# Reading side-chain swaps in a nanobody against SA2342

The target is the putative acetyltransferase SA2342 from Bacillota, or possibly one domain of it: MNVLKRIKKQIVLGLVNSVFQGTHAFGIKRTLLNCCEGIQIGMGTKIVTPIHVPGVSSLEIGENCWIGRDFSLEGNGKVHIGSNCDLAPAIVCVTGSHEIGDYNRRAGEGYNSGIGIGDGSWLGTRTIILPGIDIGKAVVIGAGSVVTKNLAEGSVYVGNPAKLMRKL

The starting binder is a 119-residue nanobody: QVKLQESGGGLVQPGESLTLSCAVSVRDISGYRLGWYRQAPGKQREMVASIFTGGITEYLDSVKGRFTVSRDNTKNTVKLQMNSLKPEDTAIYYCNAKDTADGYRRHYWGQGTQVTVSS

Backbone model:
């Protein structure tokens, strides 16, 4: 991403997170965000700002989603959200991590790993998703969960670490 | 022990198509993120296409619209359909499987298959 594209992304994020902050102006915000390289938001998707999508990271969201306030993409990886998803406030997608280093510095070599959320999924508030996690279609995740492993489609998961509560 | 075996590489003309296939020797492929990487001479290995356990796909920008990745969990295979091939697609293509159950630290690689696109 060149300097001009980075500056444009910063300006757009500044606008949607200030002037257009909140539960309104969904069409304008979608249009503005879609002007950013690495951001693609499908028709009908509504984003409650603020939203955090830093640097060279990429965010793709399908159609007809609800993205609650304070969605955060951390790191420089890619996040794919399918269509018809409902994300409650304060969802964190962690795409960056470190190898475990030696005794002198536990945060070793850094890396990024993408996250996928399948169509029709419903994520409760303050869910944290770790790097490299795939969430299947039509998954329900309880509030405050920490997702440390892939989640099978059509199921309810809760807790830290998130564990299967039941199949639907 | 996970073994990956690629097939389908070869020499083609610009604009032609190839289908790469990768057989993955595991009991249940459904818990793996699968993908294709490539390495051209003098360059770093780069992700070309990735397919998540839930079916969501990722593509390198330069191959979007031309390449399609798919998986068949009943046959333990992942395929890469490569259309409208260009000389810059010339590389060794590697199948990759990432087991997300152990914190996504284990990557399994095939031996690679050569794809050459020439005039």
């Amino acid at each position: 991403m060149n300097v001009l594209k980075r500056i444009k992304k910063q300006i757009v994020l500044g606008l949607v997170n200030s002037v257009f902050q909140g539960t309104h102006a969904f069409g304008i915000k979608r249009t503005l965000l879609n002007c950013c390289e690495g951001i693609q938001i499908g028709m009908g998707t509504k984003i409650v700002t603020p939203i955090h999508v830093p640097g060279v990271s990429s965010l793709e969201i399908g159609e007809n989603c609800w993205i609650g306030r304070d969605f955060s993409l951390e790191g420089n990886g890619k996040v794919h959200i399918g269509s018809n998803c409902d994300l409650a406030p304060a969802i964190v997608c962690v795409t960056g991590s470190h190898e475990i280093g030696d005794y002198n510095r536990r945060a070793g070599e850094g890396y990024n790993s993408g996250i996928g959320i399948g169509d029709g999924s419903w994520l409760g508030t303050r869910t944290i998703i770790l790097p490299g996690i795939d969430i299947g279609k039509a998954v329900v995740i309880g509030a405050g969960s920490v997702v440390t492993k892939n989640l099978a489609e059509g199921s309810v998961y809760v807790g830290n670490p998130a564990k299967l509560m039941r199949k639907l | 022990q996970v073994k990956l075996q690629e097939s389908g590489g070869g020499l083609v003309q610009p604009g032609e198509s190839l289908t790469l296939s990768c057989a993955v020797s595991v009991r249940d492929i459904s818990g793996y993120r699968l993908g294709w990487y490539r390495q051209a001479p003098g360059k770093q290995r780069e992700m070309v296409a990735s397919i998540f356990t839930g079916g969501i796909t990722e593509y390198l920008d330069s191959v979007k619209g031309r390449f399609t990745v798919s998986r068949d969990n009943t046959k333990n295979t992942v395929k890469l359909q490569m259309n409208s091939l260009k000389p810059e697609d010339t590389a060794i293509y590697y199948c990759n499987a990432k087991d997300t159950a152990d914190g996504y630290r284990r990557h399994y690689w095939g031996q690679g298959t050569q794809v050459t696109v020439s005039s």

The site combines target strands, including His80 and Asp134, with neighbouring loops, including Gly132 and Asn150. Numbering runs sequentially along each chain, not by an antibody scheme.

Every structure and outcome here is computed, with no binding experiment behind it. Each variant is compared with the parent sequence, the best design so far. Swapped residues always belong to the binder, which begins without a reliable modelled position on the target.

## Phe52Pro

Q: What does Phe52Pro do in CDR2?

A: The variant ranks lower. Neither ring yields a dependable pose, so contacts cannot say why.

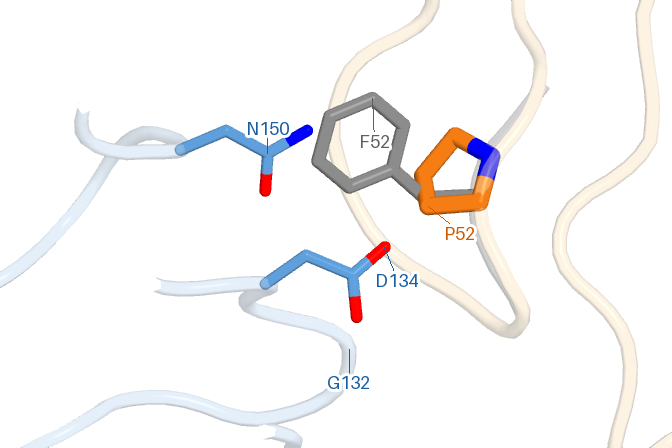
Phe52Pro near target Gly132, Asp134 and Asn150, with the old binder overlaid on the new pose; close-ups show old side chains gray, new ones orange and target residues blue. Here and below, any dashes link polar atoms that lie close in one sampled model; some don't hold up in repeat predictions, and the text doesn't count them.

## Arg33Leu

Q: How does Arg33Leu, which removes a CDR1 charge, fare?

A: It is a poorer predicted binder, and its placement remains uncertain.

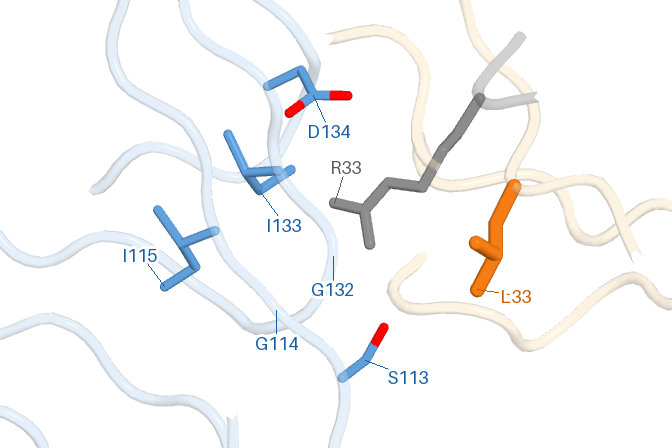
Arg33Leu beside target Gly114, Gly132 and Asp134.

## Phe52Tyr, Glu58Gln and Ala101Asp

Q: What about Phe52Tyr and Glu58Gln in CDR2, with Ala101Asp in CDR3?

A: Together they bring a predicted loss. No clear pose emerges, and no single swap can be blamed.

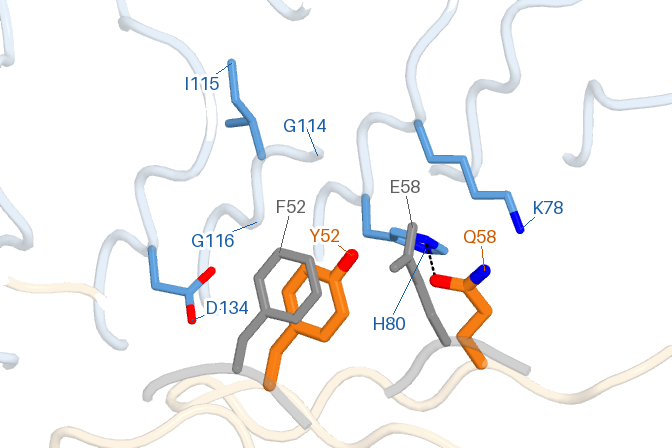
Phe52Tyr and Glu58Gln with target Lys78, His80 and Asp134.

## Thr57Asn

Q: How does Thr57Asn, a polar exchange in CDR2, compare?

A: It ranks lower, again without trustworthy contacts to interpret.

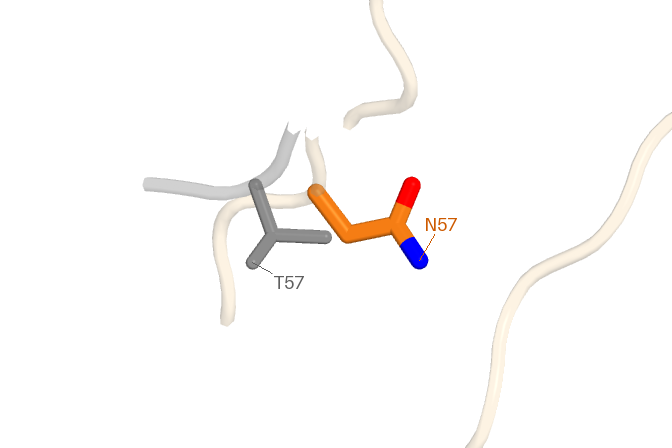
Thr57Asn, with no target residue close enough to draw.

## Thr53Gln and Gly103Ser

Q: What follows from Thr53Gln in CDR2 and Gly103Ser in CDR3?

A: The pair is predicted to bind worse. Both positions grow, and the docking stays unresolved.

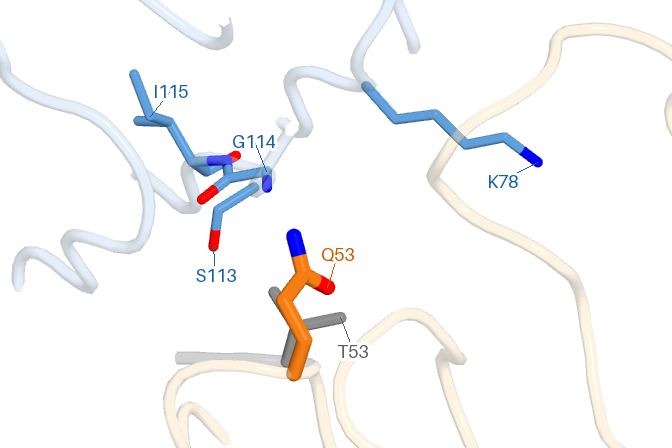
Thr53Gln near target Lys78, Ser113 and Ile115, with the old binder overlaid on the new pose.

## Arg33Leu, Ala101Leu and Gly103Met

Q: How do Arg33Leu, Ala101Leu and Gly103Met fare together?

A: The result is a predicted loss. Hydrophobic additions to CDR1 and CDR3 produce no convincing pose.

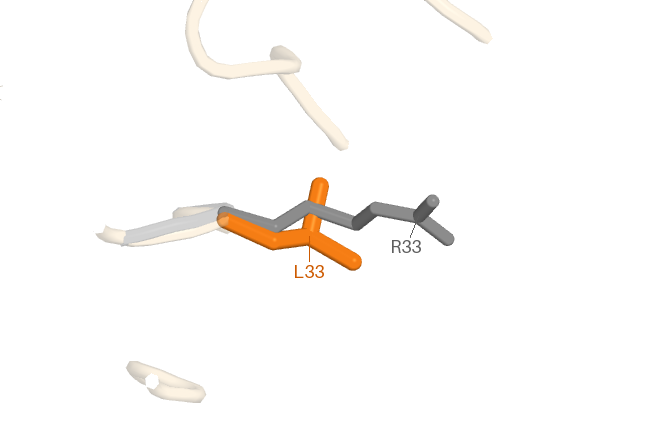
Arg33Leu, with the old binder overlaid on the new pose and no target residue within drawing range.

## Arg33Lys

Q: What about Arg33Lys, which keeps the positive charge?

A: This also ranks lower, with no settled pose. Charge alone apparently does not replace arginine, and the starting sequence remains the parent.

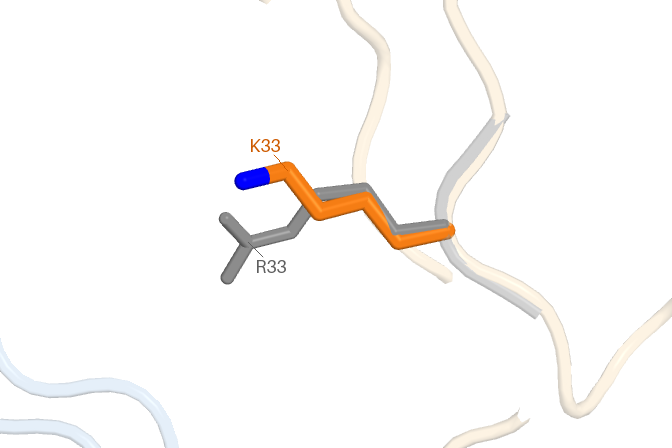
Arg33Lys, with no target residue near enough to show.

## Thr100Asn

Q: What does Thr100Asn do in CDR3?

A: The modelled interface improves, and the swap is kept. Where threonine had no reliable placement, Asn100 hydrogen-bonds to the backbone of target Gly132 and rests against Ile133. Its amide may reach backbone that threonine's shorter side chain cannot.

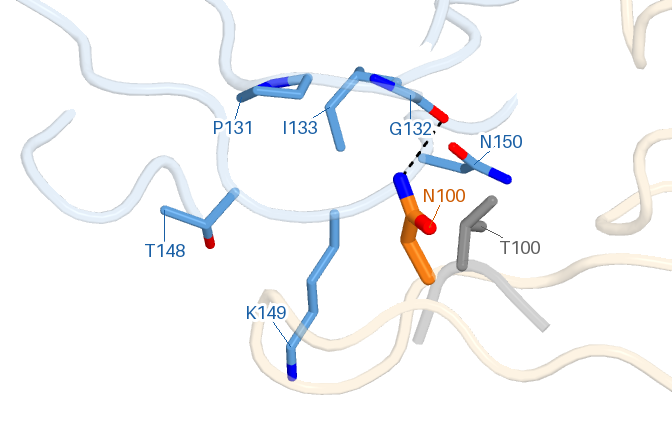
Thr100Asn with target Pro131, Gly132 and Ile133.

## Gly54Asn

Q: What happens when Gly54Asn adds a side chain to CDR2?

A: There is a large predicted gain, and the swap joins the parent sequence. Glycine only grazed target Lys137, whereas Asn54 hydrogen-bonds to the backbone of target Gly116 and Ile135. An amide can both donate and accept hydrogen bonds, which probably suits this exposed backbone. The gain comes although binder Arg33 stops packing against target Asp134, and binder Glu58 against target Lys78.

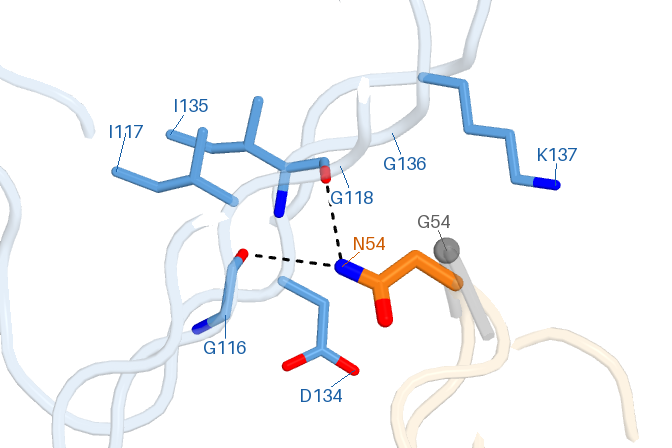
Gly54Asn with target Gly116, Ile135 and Lys137.

## Arg33Asn and Tyr104Ser

Q: How do Arg33Asn in CDR1 and Tyr104Ser in CDR3 compare with the parent?

A: The variant ranks lower and is dropped. Arg33 formed a salt bridge with target Asp134, bonded to the Gly114 backbone and lay against Gly132; Asn33 only bonds to the Gly132 backbone. Tyr104 touched target Gly132 and Asp134 and hydrogen-bonded to Asn150, while Ser104 has no lasting contact. Losing the salt bridge plausibly hurts, but the paired swaps and a shifted pose blur the cause.

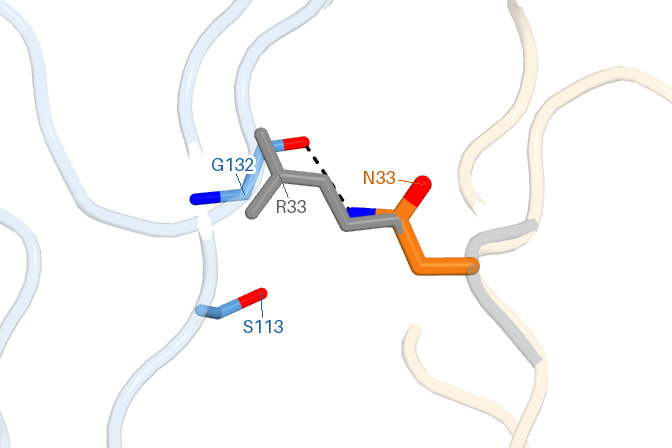
Arg33Asn near target Ser113 and Gly132, with the old binder overlaid on the new pose.

## Ile56Ser

Q: What is the effect of Ile56Ser in CDR2?

A: The modelled interface deteriorates sharply. Isoleucine covered target His80, Gly116 and Ile117. Serine reaches only His80, albeit with a new hydrogen bond, and binder Asn54 loses its bond to target Gly116. Nonpolar bulk seems more valuable here than the added hydroxyl.

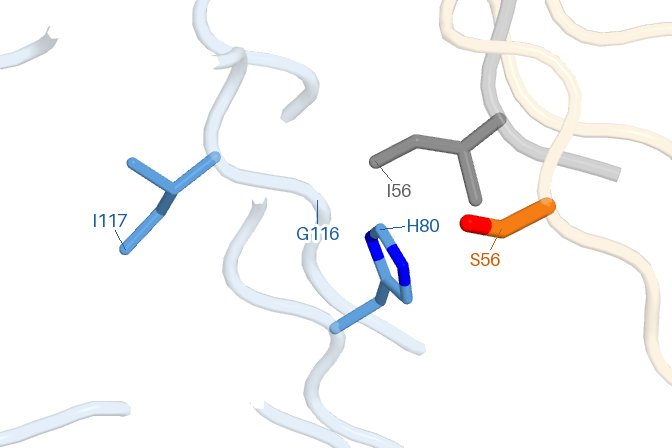
Ile56Ser with target His80, Gly116 and Ile117.

## Phe52Tyr

Q: What does Phe52Tyr do on its own?

A: Predicted binding is essentially unchanged, so the parent stays. Either ring lies against target His80, Gly116 and Asp134, and the hydroxyl finds no hydrogen-bond partner on the target.

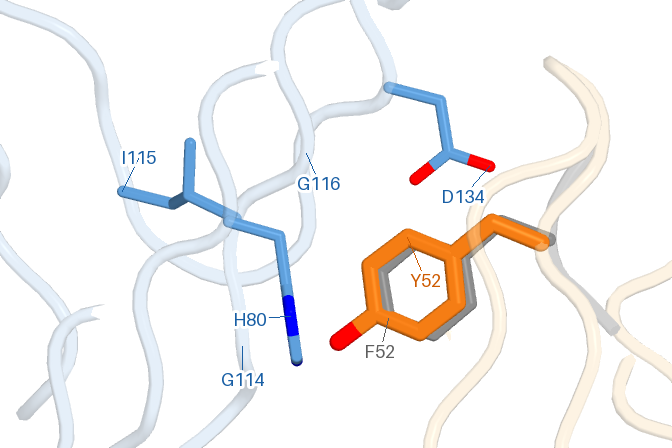
Phe52Tyr with target His80, Gly116 and Asp134.

## Ile56Leu and Tyr104Ile

Q: What comes of Ile56Leu in CDR2 with Tyr104Ile in CDR3?

A: The pair is a better predicted binder, and both swaps carry forward. Leu56 still covers target His80 and Gly116, trading Ile117 for Gly82. Ile104 gives up tyrosine's contacts with target Gly132, Asp134 and Asn150, so those appear dispensable. Meanwhile, binder Arg33 gains a bond to the target's Gly132 backbone and packs against Asp134 again. Neither swap can be credited alone.

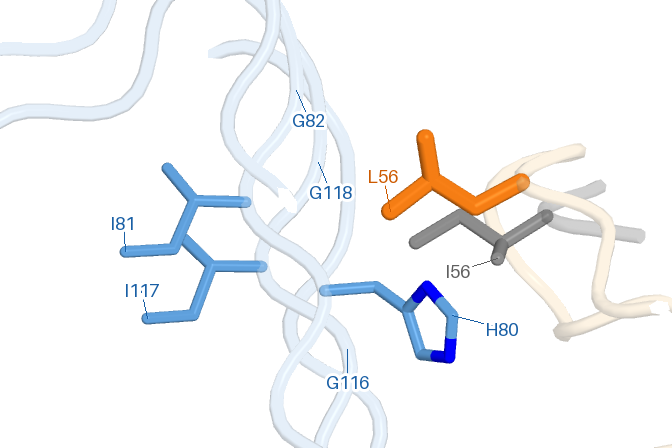
Ile56Leu with target His80, Gly82, Gly116 and Ile117.

## Phe52Gly, Thr53Ile and His107Arg

Q: How do Phe52Gly and Thr53Ile in CDR2 fare with His107Arg in CDR3?

A: The variant ranks higher and becomes the parent sequence. Phe52 touched target His80, Ile115, Gly116 and Asp134; glycine merely brushes Asp134. Ile53 loses threonine's side-chain hydrogen bond to Asp134 but keeps the backbone bond and packing, and extends to target Gly136 and Asn150. Neither residue at binder position 107 makes steady contact.

Elsewhere, the backbones of binder Gly31 and Asp102 gain bonds to target Asn150 and Thr148, respectively, and binder Asp61 no longer sits near the like-charged target Glu37. Removing the ring may let the loops settle differently, though the swaps' contributions cannot be separated.

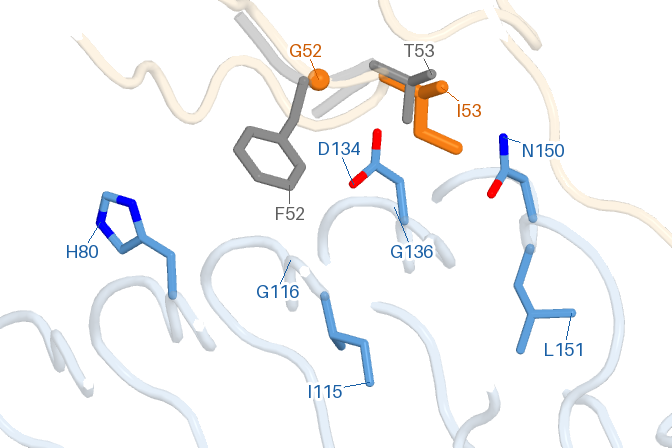
Thr53Ile and Phe52Gly with target His80, Asp134, Gly136 and Asn150.

## Ile53Val, Leu56Trp and Arg105Tyr

Q: What do Ile53Val and Leu56Trp in CDR2 do alongside Arg105Tyr in CDR3?

A: The variant is predicted to bind far worse. Val53 keeps only the packing on target Asp134. Trp56 retains leucine's contacts and adds target Lys78 and a hydrogen bond to Asp134. Arg105 had a salt bridge with target Glu99 and lay against Tyr111, whereas Tyr105 just skims Ser113 and Gly132.

The pose moves, and binder Asn54 and Asn100 lose their bonds to the backbone of target Gly116 and Pro131, respectively. Tryptophan's bulk might displace the binder, but any of the swaps could contribute.

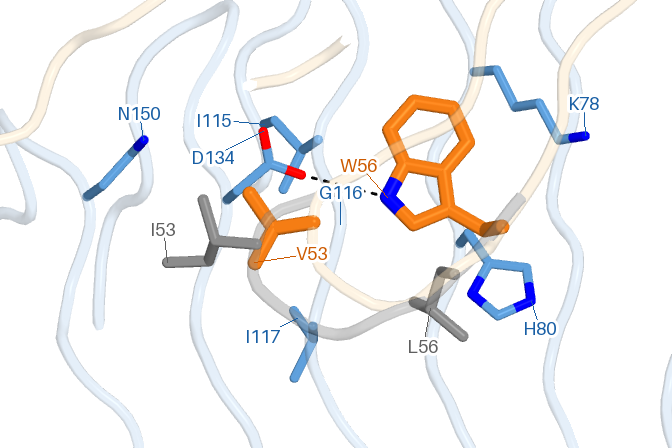
Leu56Trp and Ile53Val with target Lys78, His80, Asp134 and Asn150.

## Arg105Pro

Q: What does Arg105Pro do in CDR3?

A: It brings a predicted loss and is not kept. Proline holds neither target Glu99 nor Tyr111. Binder Asn100 also loses target Pro131 and Gly132, and binder Asp102 loses its backbone bond to target Thr148. The missing charge, proline's backbone constraint or both may unsettle the loop.

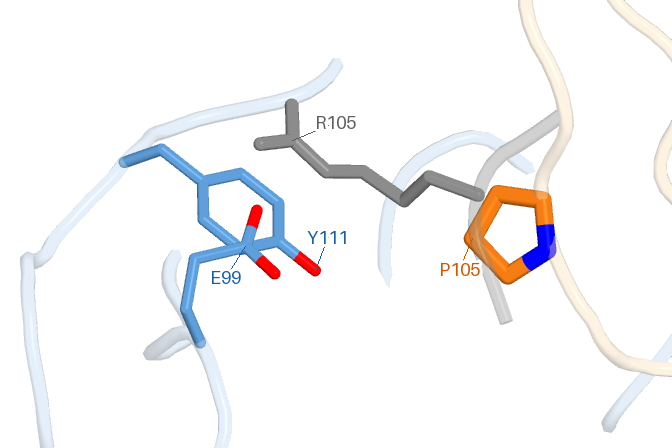
Arg105Pro with target Glu99 and Tyr111.

## What the target wants

The best design carries Phe52Gly, Thr53Ile, Gly54Asn, Ile56Leu, Thr100Asn, Tyr104Ile and His107Arg. It ranks far higher than the start and has a confidently modelled interface.

Its sequence is: QVKLQESGGGLVQPGESLTLSCAVSVRDISGYRLGWYRQAPGKQREMVASIGINGLTEYLDSVKGRFTVSRDNTKNTVKLQMNSLKPEDTAIYYCNAKDNADGIRRRYWGQGTQVTVSS

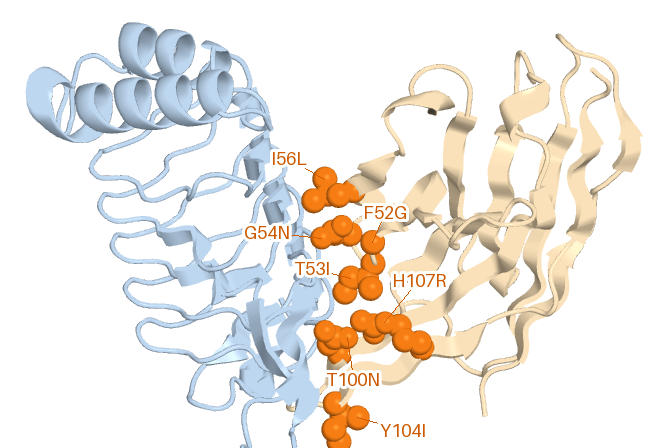
The final complex, with the target pale blue, the binder pale orange and side chains that differ from the start as orange spheres.

The predictions favor amides that meet exposed target backbone: binder Asn54 at Gly116 and Ile135, and binder Asn100 at the Pro131–Gly132 loop. Each improves the ranking as a single swap.

They also favor medium-sized nonpolar side chains. Binder position 56 suits leucine or isoleucine over target His80 and Gly116. Binder Ile53 covers target Asp134, Gly136 and Asn150, though its benefit is never isolated.

Complementary charges complete the modelled interface. Binder Arg33 pairs with target Asp134, binder Arg105 with target Glu99, and binder Asp102, never swapped, with target Lys149.

The predictions argue against serine at binder position 56, replacing either of those arginines and, less certainly, tryptophan at 56. Aromatic rings at binder positions 52 and 104 appear optional. A new hydrogen bond is no assurance of a predicted gain when existing packing or backbone bonds are lost with it.